# Substitutions in a minibinder against a DUF3168 domain-containing protein

The target was a DUF3168 domain-containing protein from Morganellaceae.

Target sequence: MKPSDIYSEITEWLEVNHFSDGFDVQYRFWKDGQQLDKFIVIQRMGGGKPEEAITRDSYRMLLISEVDVGQSALEDLAFSIREALIRDHKIGCMTYVEPIGGINQSMSDRNRLVLEINFNTIISR

Starting binder sequence: GDEDDDVYEYRFPVILQPSPNSPPLLIAVPVSKKDFDLLVNDEDAEEELIKKFTEKGKKILKKRLAQ

Co-folded model of the target and the binder:
């Protein structure tokens, strides 16, 4: 399975669950935007090279708020995404997914709230 | 600004902690077009590029703390 297919499958999973409504979903890199724009940046964080029928990779989602906006809607979304990862255990061809740790918080230069969700994946074949 | 419109609108986000007692910050690291193209097109270069971007992020953070 190609890496571009993995990013698309994560994006589709977010869309089907309505987790990305109103967000600009980006891969690997972040292009900042207007004050009211908000983002989900999906990054592959690394993993073992495939040596058998499976591949183990780690991914993270960065949920990035509007500039100068408080807190609770993005926090609720991050919680919902993490709960869905636990409940579903699967995203498309990723036959097993599990979150790593909790939801980590940081801030951007323009006072955007940043919430980080990390998860492991197992991809067949 | 407008006169600084290069082709590199995309940056690489890294999360760094200024000190053990400070909240983490997302540093959006500027990247060259060459490195952007390498990361997108060459999966084998990914680990080295991420290390490079992380070190650049650390330098940016250090400059901000020195103000």
């Amino acid at each position: 399975m190609k890496p571009s297919d993995i990013y698309s499958e994560i994006t589709e999973w977010l869309e089907v669950n309505h987790f990305s409504d109103g967000f600009d979903v980006q891969y690997r890199f972040w292009k900042d935007g207007q004050q009211l724009d908000k983002f989900i940046v999906i990054q592959r964080m690394g993993g073992g090279k495939p040596e058998e029928a499976i591949t183990r990779d780690s991914y993270r989602m960065l949920l990035i708020s509007e500039v100068d906006v408080g807190q609770s809607a993005l926090e609720d979304l991050a919680f919902s995404i993490r709960e869905a990862l636990i409940r579903d255990h699967k995203i498309g061809c990723m036959t097993y997914v599990e979150p790593i740790g909790g939801i980590n918080q940081s801030m951007s230069d323009r006072n955007r709230l940043v919430l980080e969700i990390n998860f492991n994946t197992i991809i067949s074949r | 600004g407008d006169e600084d419109d290069d082709v590199y609108e995309y940056r690489f986000p890294v999360i760094l902690q200024p000190s053990p007692n400070s909240p983490p910050l997302l540093i959006a690291v500027p990247v060259s077009k060459k490195d952007f193209d390498l990361l997108v097109n060459d999966e084998d270069a990914e680990e080295e590029l991420i290390k490079k971007f992380t070190e650049k992020g650390k330098k940016i953070l250090k400059k901000r703390l020195a103000q």

Every structure and binding effect described here came from computational prediction, and none was measured.

## Phe12→Tyr

The first candidate, Phe12→Tyr, outperformed the starting design in silico. In the binder's first strand, phenylalanine had rested against target Phe29, and tyrosine kept that contact while also reaching target Arg28. Nearby, the backbone of binder Pro13 gained a hydrogen bond to target Gln43, and binder Ile15 shifted from target Glu116 to Ser106. A ring with a polar tip plausibly suited this mixed aromatic and charged patch. Tyr12 was carried forward in the parent sequence.

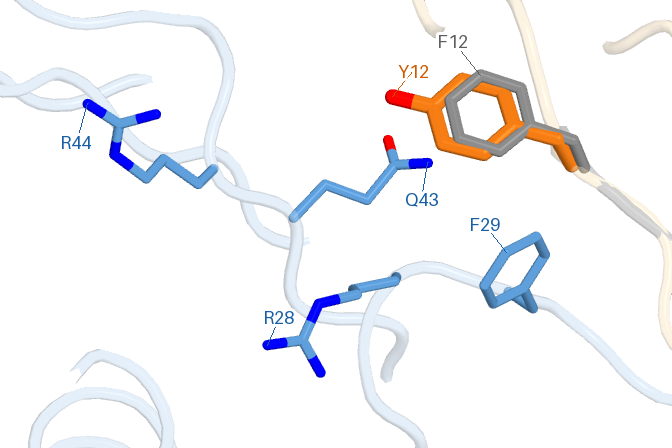
Phe12→Tyr beside target Arg28, Phe29, Gln43 and Arg44, with the old side chain gray, the new one orange and target residues blue. The close-ups each come from a single predicted structure, whose polar contacts are dashed; the text goes by what most predictions agree on, which may be fewer bonds.

## Tyr10→Phe + Pro13→Asn + Ala28→Ile + Val31→Met

These four substitutions brought a large predicted loss, and the binder could not be placed reliably. In the parent sequence, all four positions had touched target Phe29 or Trp30, with Pro13 meeting both as well as Leu62. A polar asparagine in that nonpolar cluster, or a bulky isoleucine against Trp30, may have disrupted the fit, but neither was tested alone.

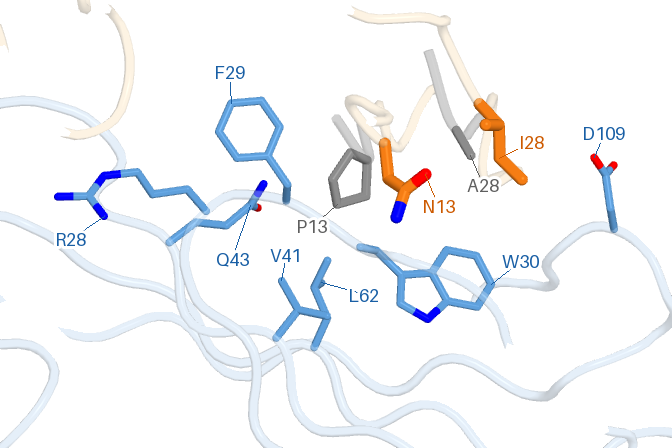
Pro13→Asn + Ala28→Ile, laid onto the parent's pose near target Phe29, Trp30 and Leu62.

## Glu9→Leu + Arg11→Ile + Leu25→Ala + Glu46→Ile

Predicted affinity fell sharply with this set, which gave no dependable binding geometry. Binder Glu9, in a loop, had formed a salt bridge with target Lys31, and Glu46, in the third helix, another with target Arg44. Nonpolar replacements could supply neither. That was one possible cause, although binder Arg11 and the lightly engaged Leu25 changed too.

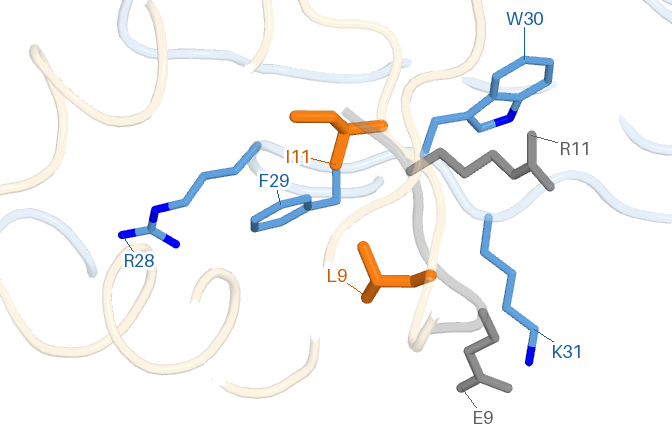
Glu9→Leu + Arg11→Ile, superimposed on the parent's pose beside target Arg28, Phe29, Trp30 and Lys31.

## Arg11→Trp + Ile15→Asp + Leu25→His + Glu46→Asp

This candidate was far inferior by the score, and its position on the target was uncertain. Ile15, in the binder's first strand, had lain against target Leu62 and Ser106, where a partly buried aspartate could be costly. Shortening binder Glu46 might also have strained its salt bridge with target Arg44. The four effects could not be separated.

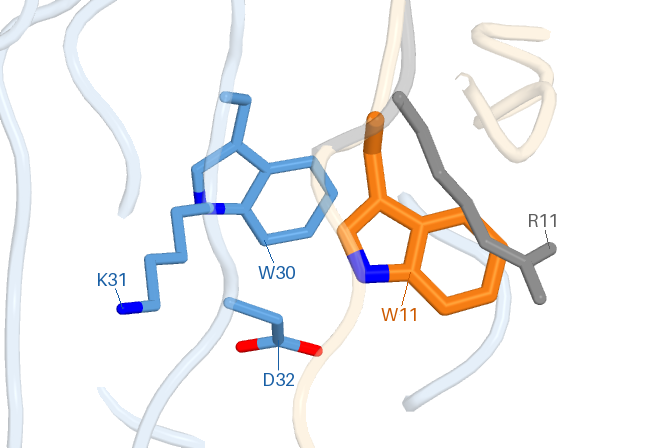
Arg11→Trp with target Trp30, Lys31 and Asp32.

## Arg11→Glu + Asp37→Glu + Val40→Leu + Glu55→Lys

Together, these substitutions were predicted to destabilize the complex greatly. Binder Glu11 kept the backbone hydrogen bond to target Trp30, while Leu40, in the second helix, engaged target Arg28 and Phe29 more fully than valine had. Binder positions 37 and 55 had no lasting target contact before or after. The contacts did not explain the loss.

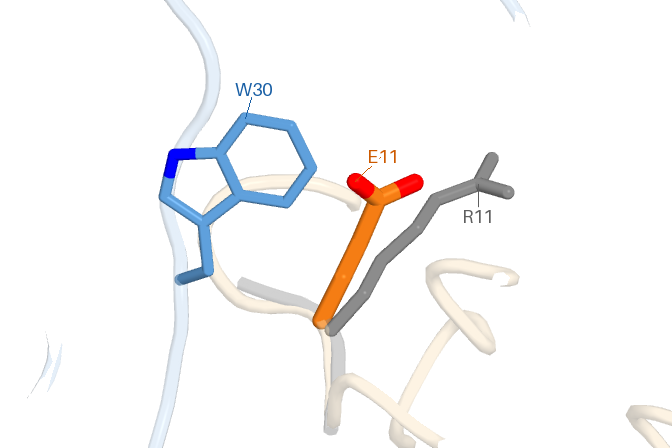
Arg11→Glu next to target Trp30.

## Ile50→Asp

Ile50→Asp underperformed in silico by a wide margin. The isoleucine, in the binder's third helix, had only grazed target Arg44. Aspartate grazed Met45 instead, and binder Pro13 lost its hydrogen bond to target Gln43. With so little direct contact at stake, the new charge may have disturbed the binder's own hydrophobic packing.

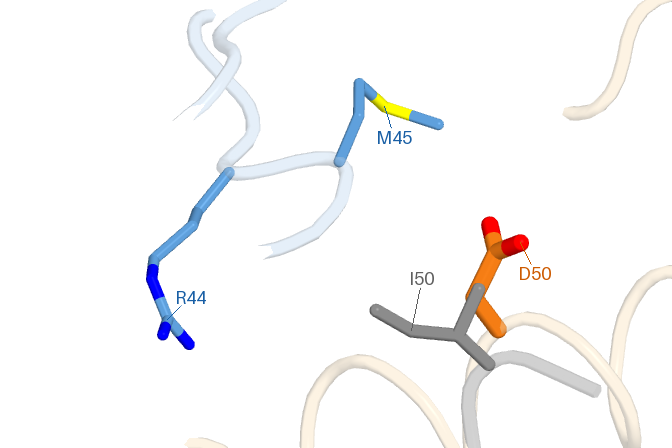
Ile50→Asp near target Arg44 and Met45.

## Phe53→Val

With Phe53→Val, predicted affinity fell. The ring had extended from the third helix to brush target Phe29, whereas valine made no persistent contact. Binder Leu39 also lost target Arg28, though binder Pro24 picked up target Ser106. The large ring perhaps supported the binder surface surrounding Phe29.

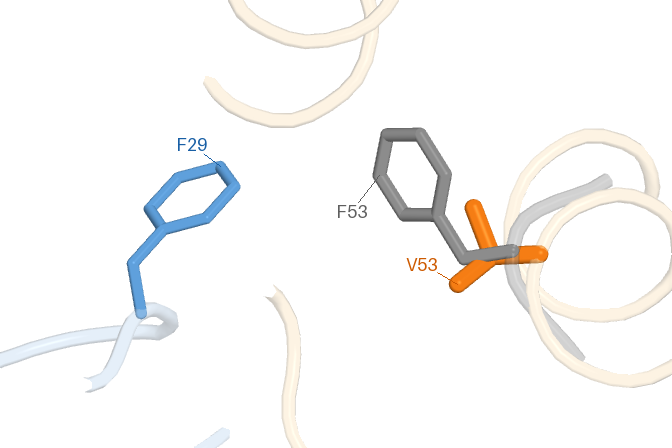
Phe53→Val alongside target Phe29.

## Val31→Trp

Val31→Trp was inferior to the parent sequence by the score. Both side chains met target Phe29 from a binder loop. Binder Glu46 gained a salt bridge with target Arg28 and binder Ile50 reached target Met45, but Tyr12 lost its contact with that same arginine. The bulky indole seemed to rearrange the patch at a cost the added contacts did not repay.

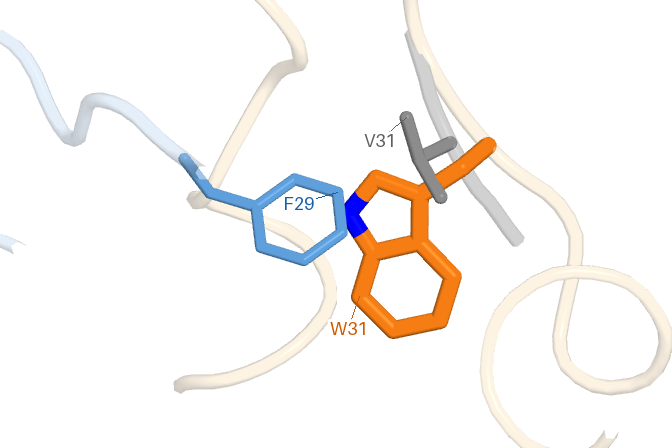
Val31→Trp against target Phe29.

## Asp5→Glu + Val7→Leu + Tyr12→Trp + Phe36→Tyr

A steep predicted loss followed these four substitutions. Binder positions 5 and 7 stayed out of the interface. Trp12 retained target Arg28 and Phe29 and added Gln43, while Tyr36 remained on Phe29. However, binder Pro13 lost its hydrogen bond to Gln43, and target Ser106 met binder Pro24 instead of Ile15. Enlarging two rings around Phe29 may have crowded the site.

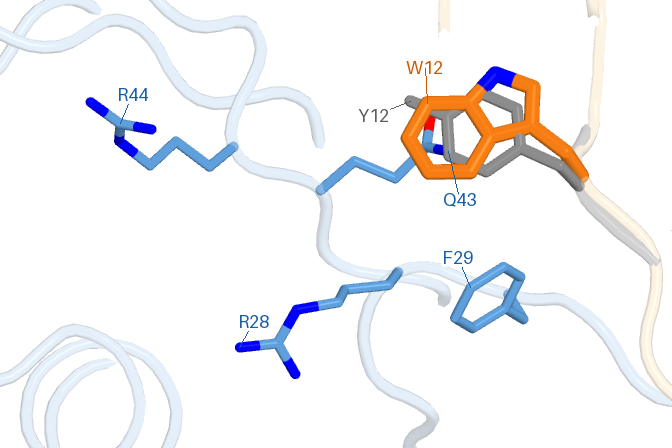
Tyr12→Trp among target Arg28, Phe29, Gln43 and Arg44.

## Arg11→Tyr

On its own, Arg11→Tyr underperformed in silico. This binder loop residue formed a backbone-to-backbone hydrogen bond with target Trp30 whichever side chain it carried. Since the contacts were unchanged, they offered no reason for the decline.

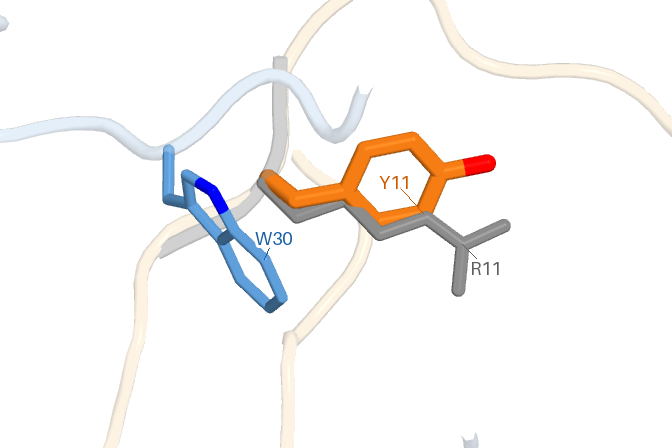
Arg11→Tyr beside target Trp30.

## Phe36→Trp

Phe36→Trp left predicted affinity about where it was. Either ring leaned on target Phe29 from the binder's second helix. Binder Tyr12 gained target Gln43, and binder Pro24 replaced Ile15 against target Ser106. The position apparently had room for a larger aromatic but did not benefit from it, and Phe36 stayed.

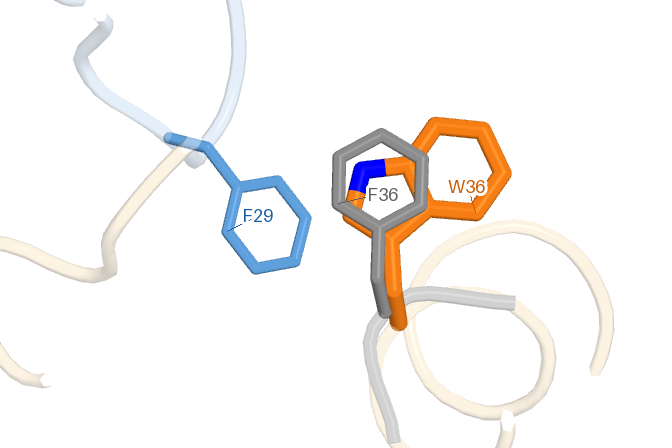
Phe36→Trp with target Phe29.

## Leu26→Ile

Leu26→Ile was predicted to destabilize the complex severely. From the binder's second strand, leucine had contacted target Trp30 and Val114 and made a backbone hydrogen bond with Met107. Isoleucine retained only Val114, and binder Ile15 also lost target Ser106. The two side chains are isomers, but isoleucine branches closer to the backbone, which probably compromised both its reach and the strand pairing.

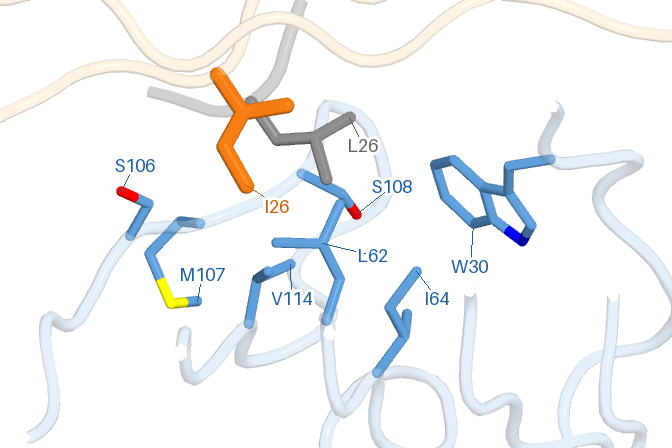
Leu26→Ile amid target Trp30, Ser106, Met107 and Val114.

## Arg11→Asp

By the score, Arg11→Asp was roughly level with the parent sequence, and it was not adopted. The backbone hydrogen bond to target Trp30 survived the charge reversal. A positive charge therefore seemed unnecessary here, although the earlier tyrosine result showed that side chains were not freely interchangeable.

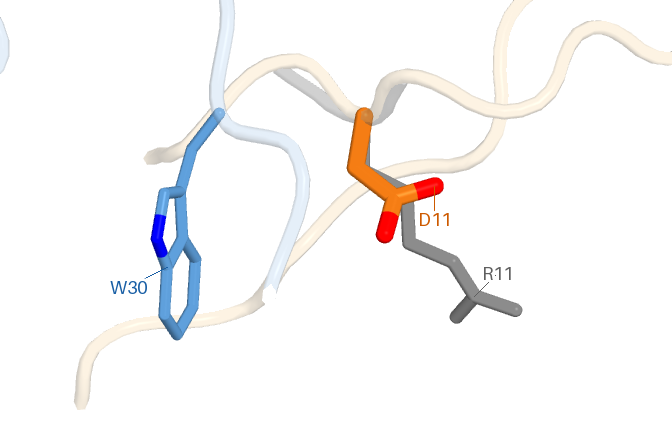
Arg11→Asp near target Trp30.

## Ser32→Thr + Leu39→Met + Glu43→Asp + Glu46→Thr

Predicted affinity rose with this combination, and all four substitutions entered the parent sequence. Binder Thr32 had no regular target partner, and Met39 covered target Arg28 and Phe29 as leucine had. In the third helix, Asp43 kept the contact with target Pro3 and took over the salt bridge to target Arg44, which Thr46 now only skimmed.

Binder Glu47 also settled against target Gly46 and hydrogen-bonded to the backbone of target Gly47, while binder Ile15 moved from target Ser106 back to Glu116. Relocating the salt bridge may have seated the helix better, but no single substitution could be credited.

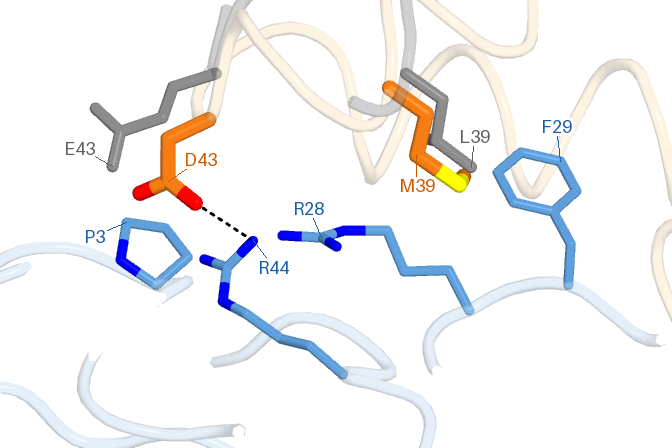
Leu39→Met + Glu43→Asp with target Pro3, Arg28, Phe29 and Arg44.

## Asp5→Glu + Arg11→Ser + Met39→Phe + Glu47→Pro

Against the new parent sequence, this candidate underperformed heavily in silico. Binder Glu5 remained unengaged, Ser11 kept the backbone bond to target Trp30, and Phe39 still met target Arg28 and Phe29. Pro47, however, lost both target glycines, and binder Tyr12 lost Arg28. Proline lacks a backbone amide hydrogen, so it may also have distorted the third helix.

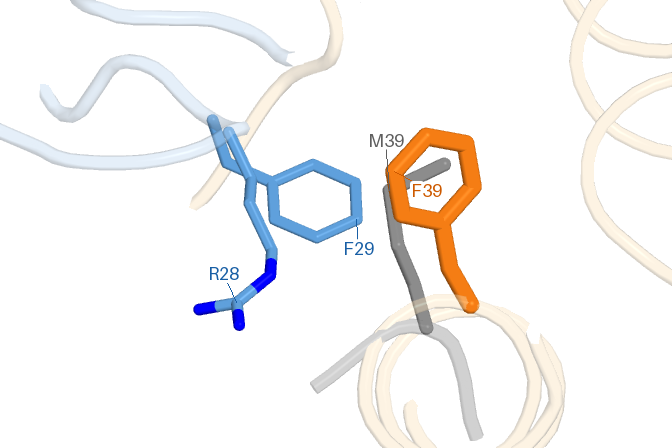
Met39→Phe beside target Arg28 and Phe29.

## Tyr10→Phe + Leu26→Arg + Glu47→Gln + Ile50→Val

This set produced a large predicted loss and no trustworthy model of the complex. Binder Leu26 had sat against target Trp30 and Val114, an unpromising setting for arginine's charge. That made it a likely contributor, but the other substitutions altered residues touching target Phe29, Lys31, Met45 and the glycine pair.

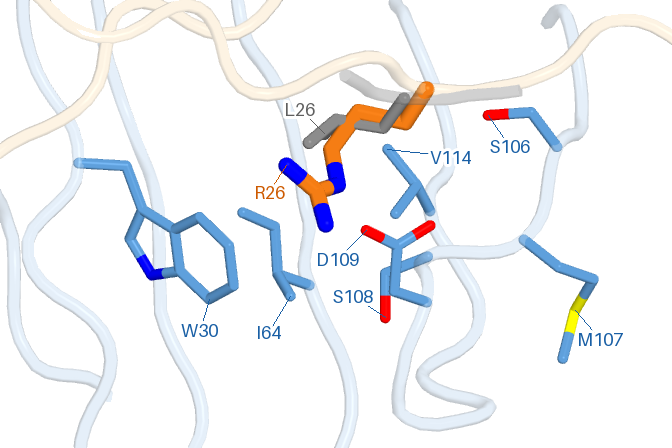
Leu26→Arg among target Trp30, Met107, Asp109 and Val114.

## Tyr10→Lys + Met39→Gln + Val40→Asp + Asp43→Ile

Predicted affinity fell with these substitutions. Binder Lys10 retained target Phe29 and Lys31, and Asp40 gained hydrogen bonds with target Tyr7 and Arg44 and a salt bridge with Arg28. Yet binder Gln39 left Phe29 and scarcely reached Arg28, Ile43 gave up target Pro3 and the Arg44 salt bridge, and Glu47 lost the target glycines. The new polar network apparently did not make up for what it replaced.

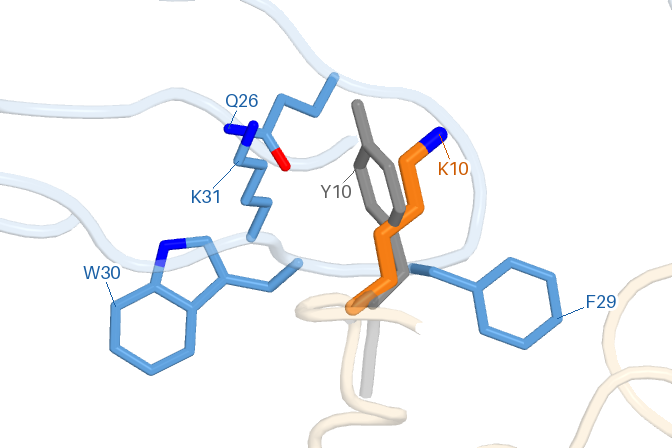
Tyr10→Lys near target Gln26, Phe29, Trp30 and Lys31.

## Leu26→Ile in the updated parent sequence

Tried in this background, Leu26→Ile was again inferior by the score, though by less than before. This time the backbone hydrogen bond to target Met107 survived along with the Val114 contact, but target Trp30 was still lost. That shared loss suggested that leucine's reach to Trp30 mattered in itself.

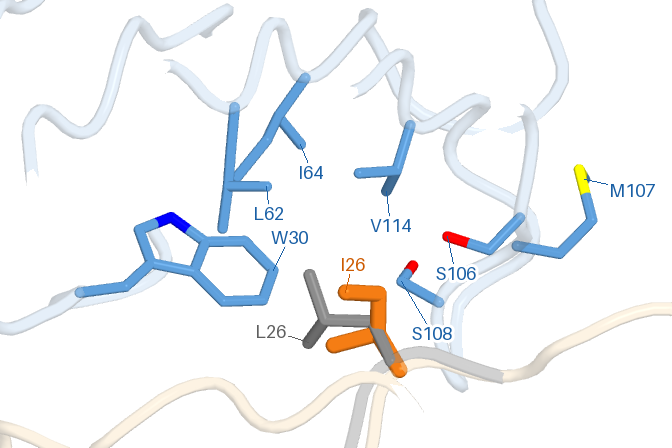
Leu26→Ile with target Trp30, Leu62, Met107 and Val114.

## Glu9→Pro + Arg11→Asn + Ala28→His + Phe36→Tyr

This candidate was predicted to destabilize the complex. Binder Pro9 still touched target Lys31 but could not form the salt bridge. Asn11 and His28 preserved their contacts with target Trp30, as did Tyr36 with target Phe29. Elsewhere, binder Tyr12 lost target Arg28 and binder Ile15 lost target Glu116. Any of these missing interactions could have contributed.

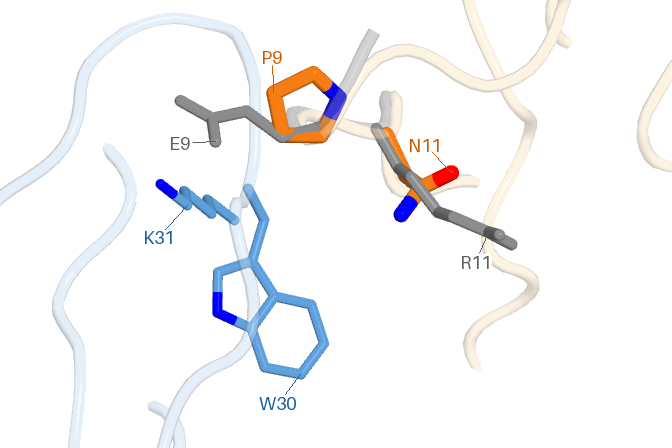
Glu9→Pro + Arg11→Asn beside target Trp30 and Lys31.

## The final design

The best design carried Phe12→Tyr + Ser32→Thr + Leu39→Met + Glu43→Asp + Glu46→Thr. It was far superior to the start by the score, and its interface was modelled with confidence.

Final binder sequence: GDEDDDVYEYRYPVILQPSPNSPPLLIAVPVTKKDFDLMVNDDDATEELIKKFTEKGKKILKKRLAQ

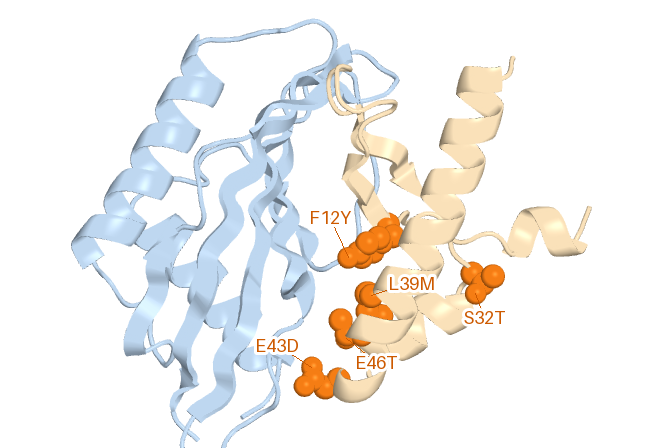
The whole final complex, with the target pale blue, the binder pale orange and side chains that differ from the start as orange spheres.

## What this target wanted from a binder

The predictions favored a closely fitted, largely nonpolar surface around target Phe29 and Trp30. Binder Tyr10, Tyr12, Val31, Phe36, Met39 and Phe53 surrounded the first ring, Leu26 and Ala28 met the second, and Pro13 spanned both. Single substitutions gave the clearest support to tyrosine at binder position 12, which also reached target Arg28, and leucine at 26. Backbone hydrogen bonds tied binder positions 11 and 26 to target Trp30 and Met107.

Around this center, the favored design paired binder Glu9, Asp43 and Arg64 with the opposite charges of target Lys31, Arg44 and Asp109, and set binder Glu47 against the target's glycine backbone. None of these polar contacts was tested in isolation.

The predictions disfavored isoleucine at binder position 26, tryptophan at 31, tyrosine at 11, aspartate at 50 and valine at 53. Tryptophan at 36 and aspartate at 11 were tolerated without benefit. Overall, they favored preserving hydrophobic residues in the third helix even where target contact was light, and gave no reliable reward for simply adding contacts.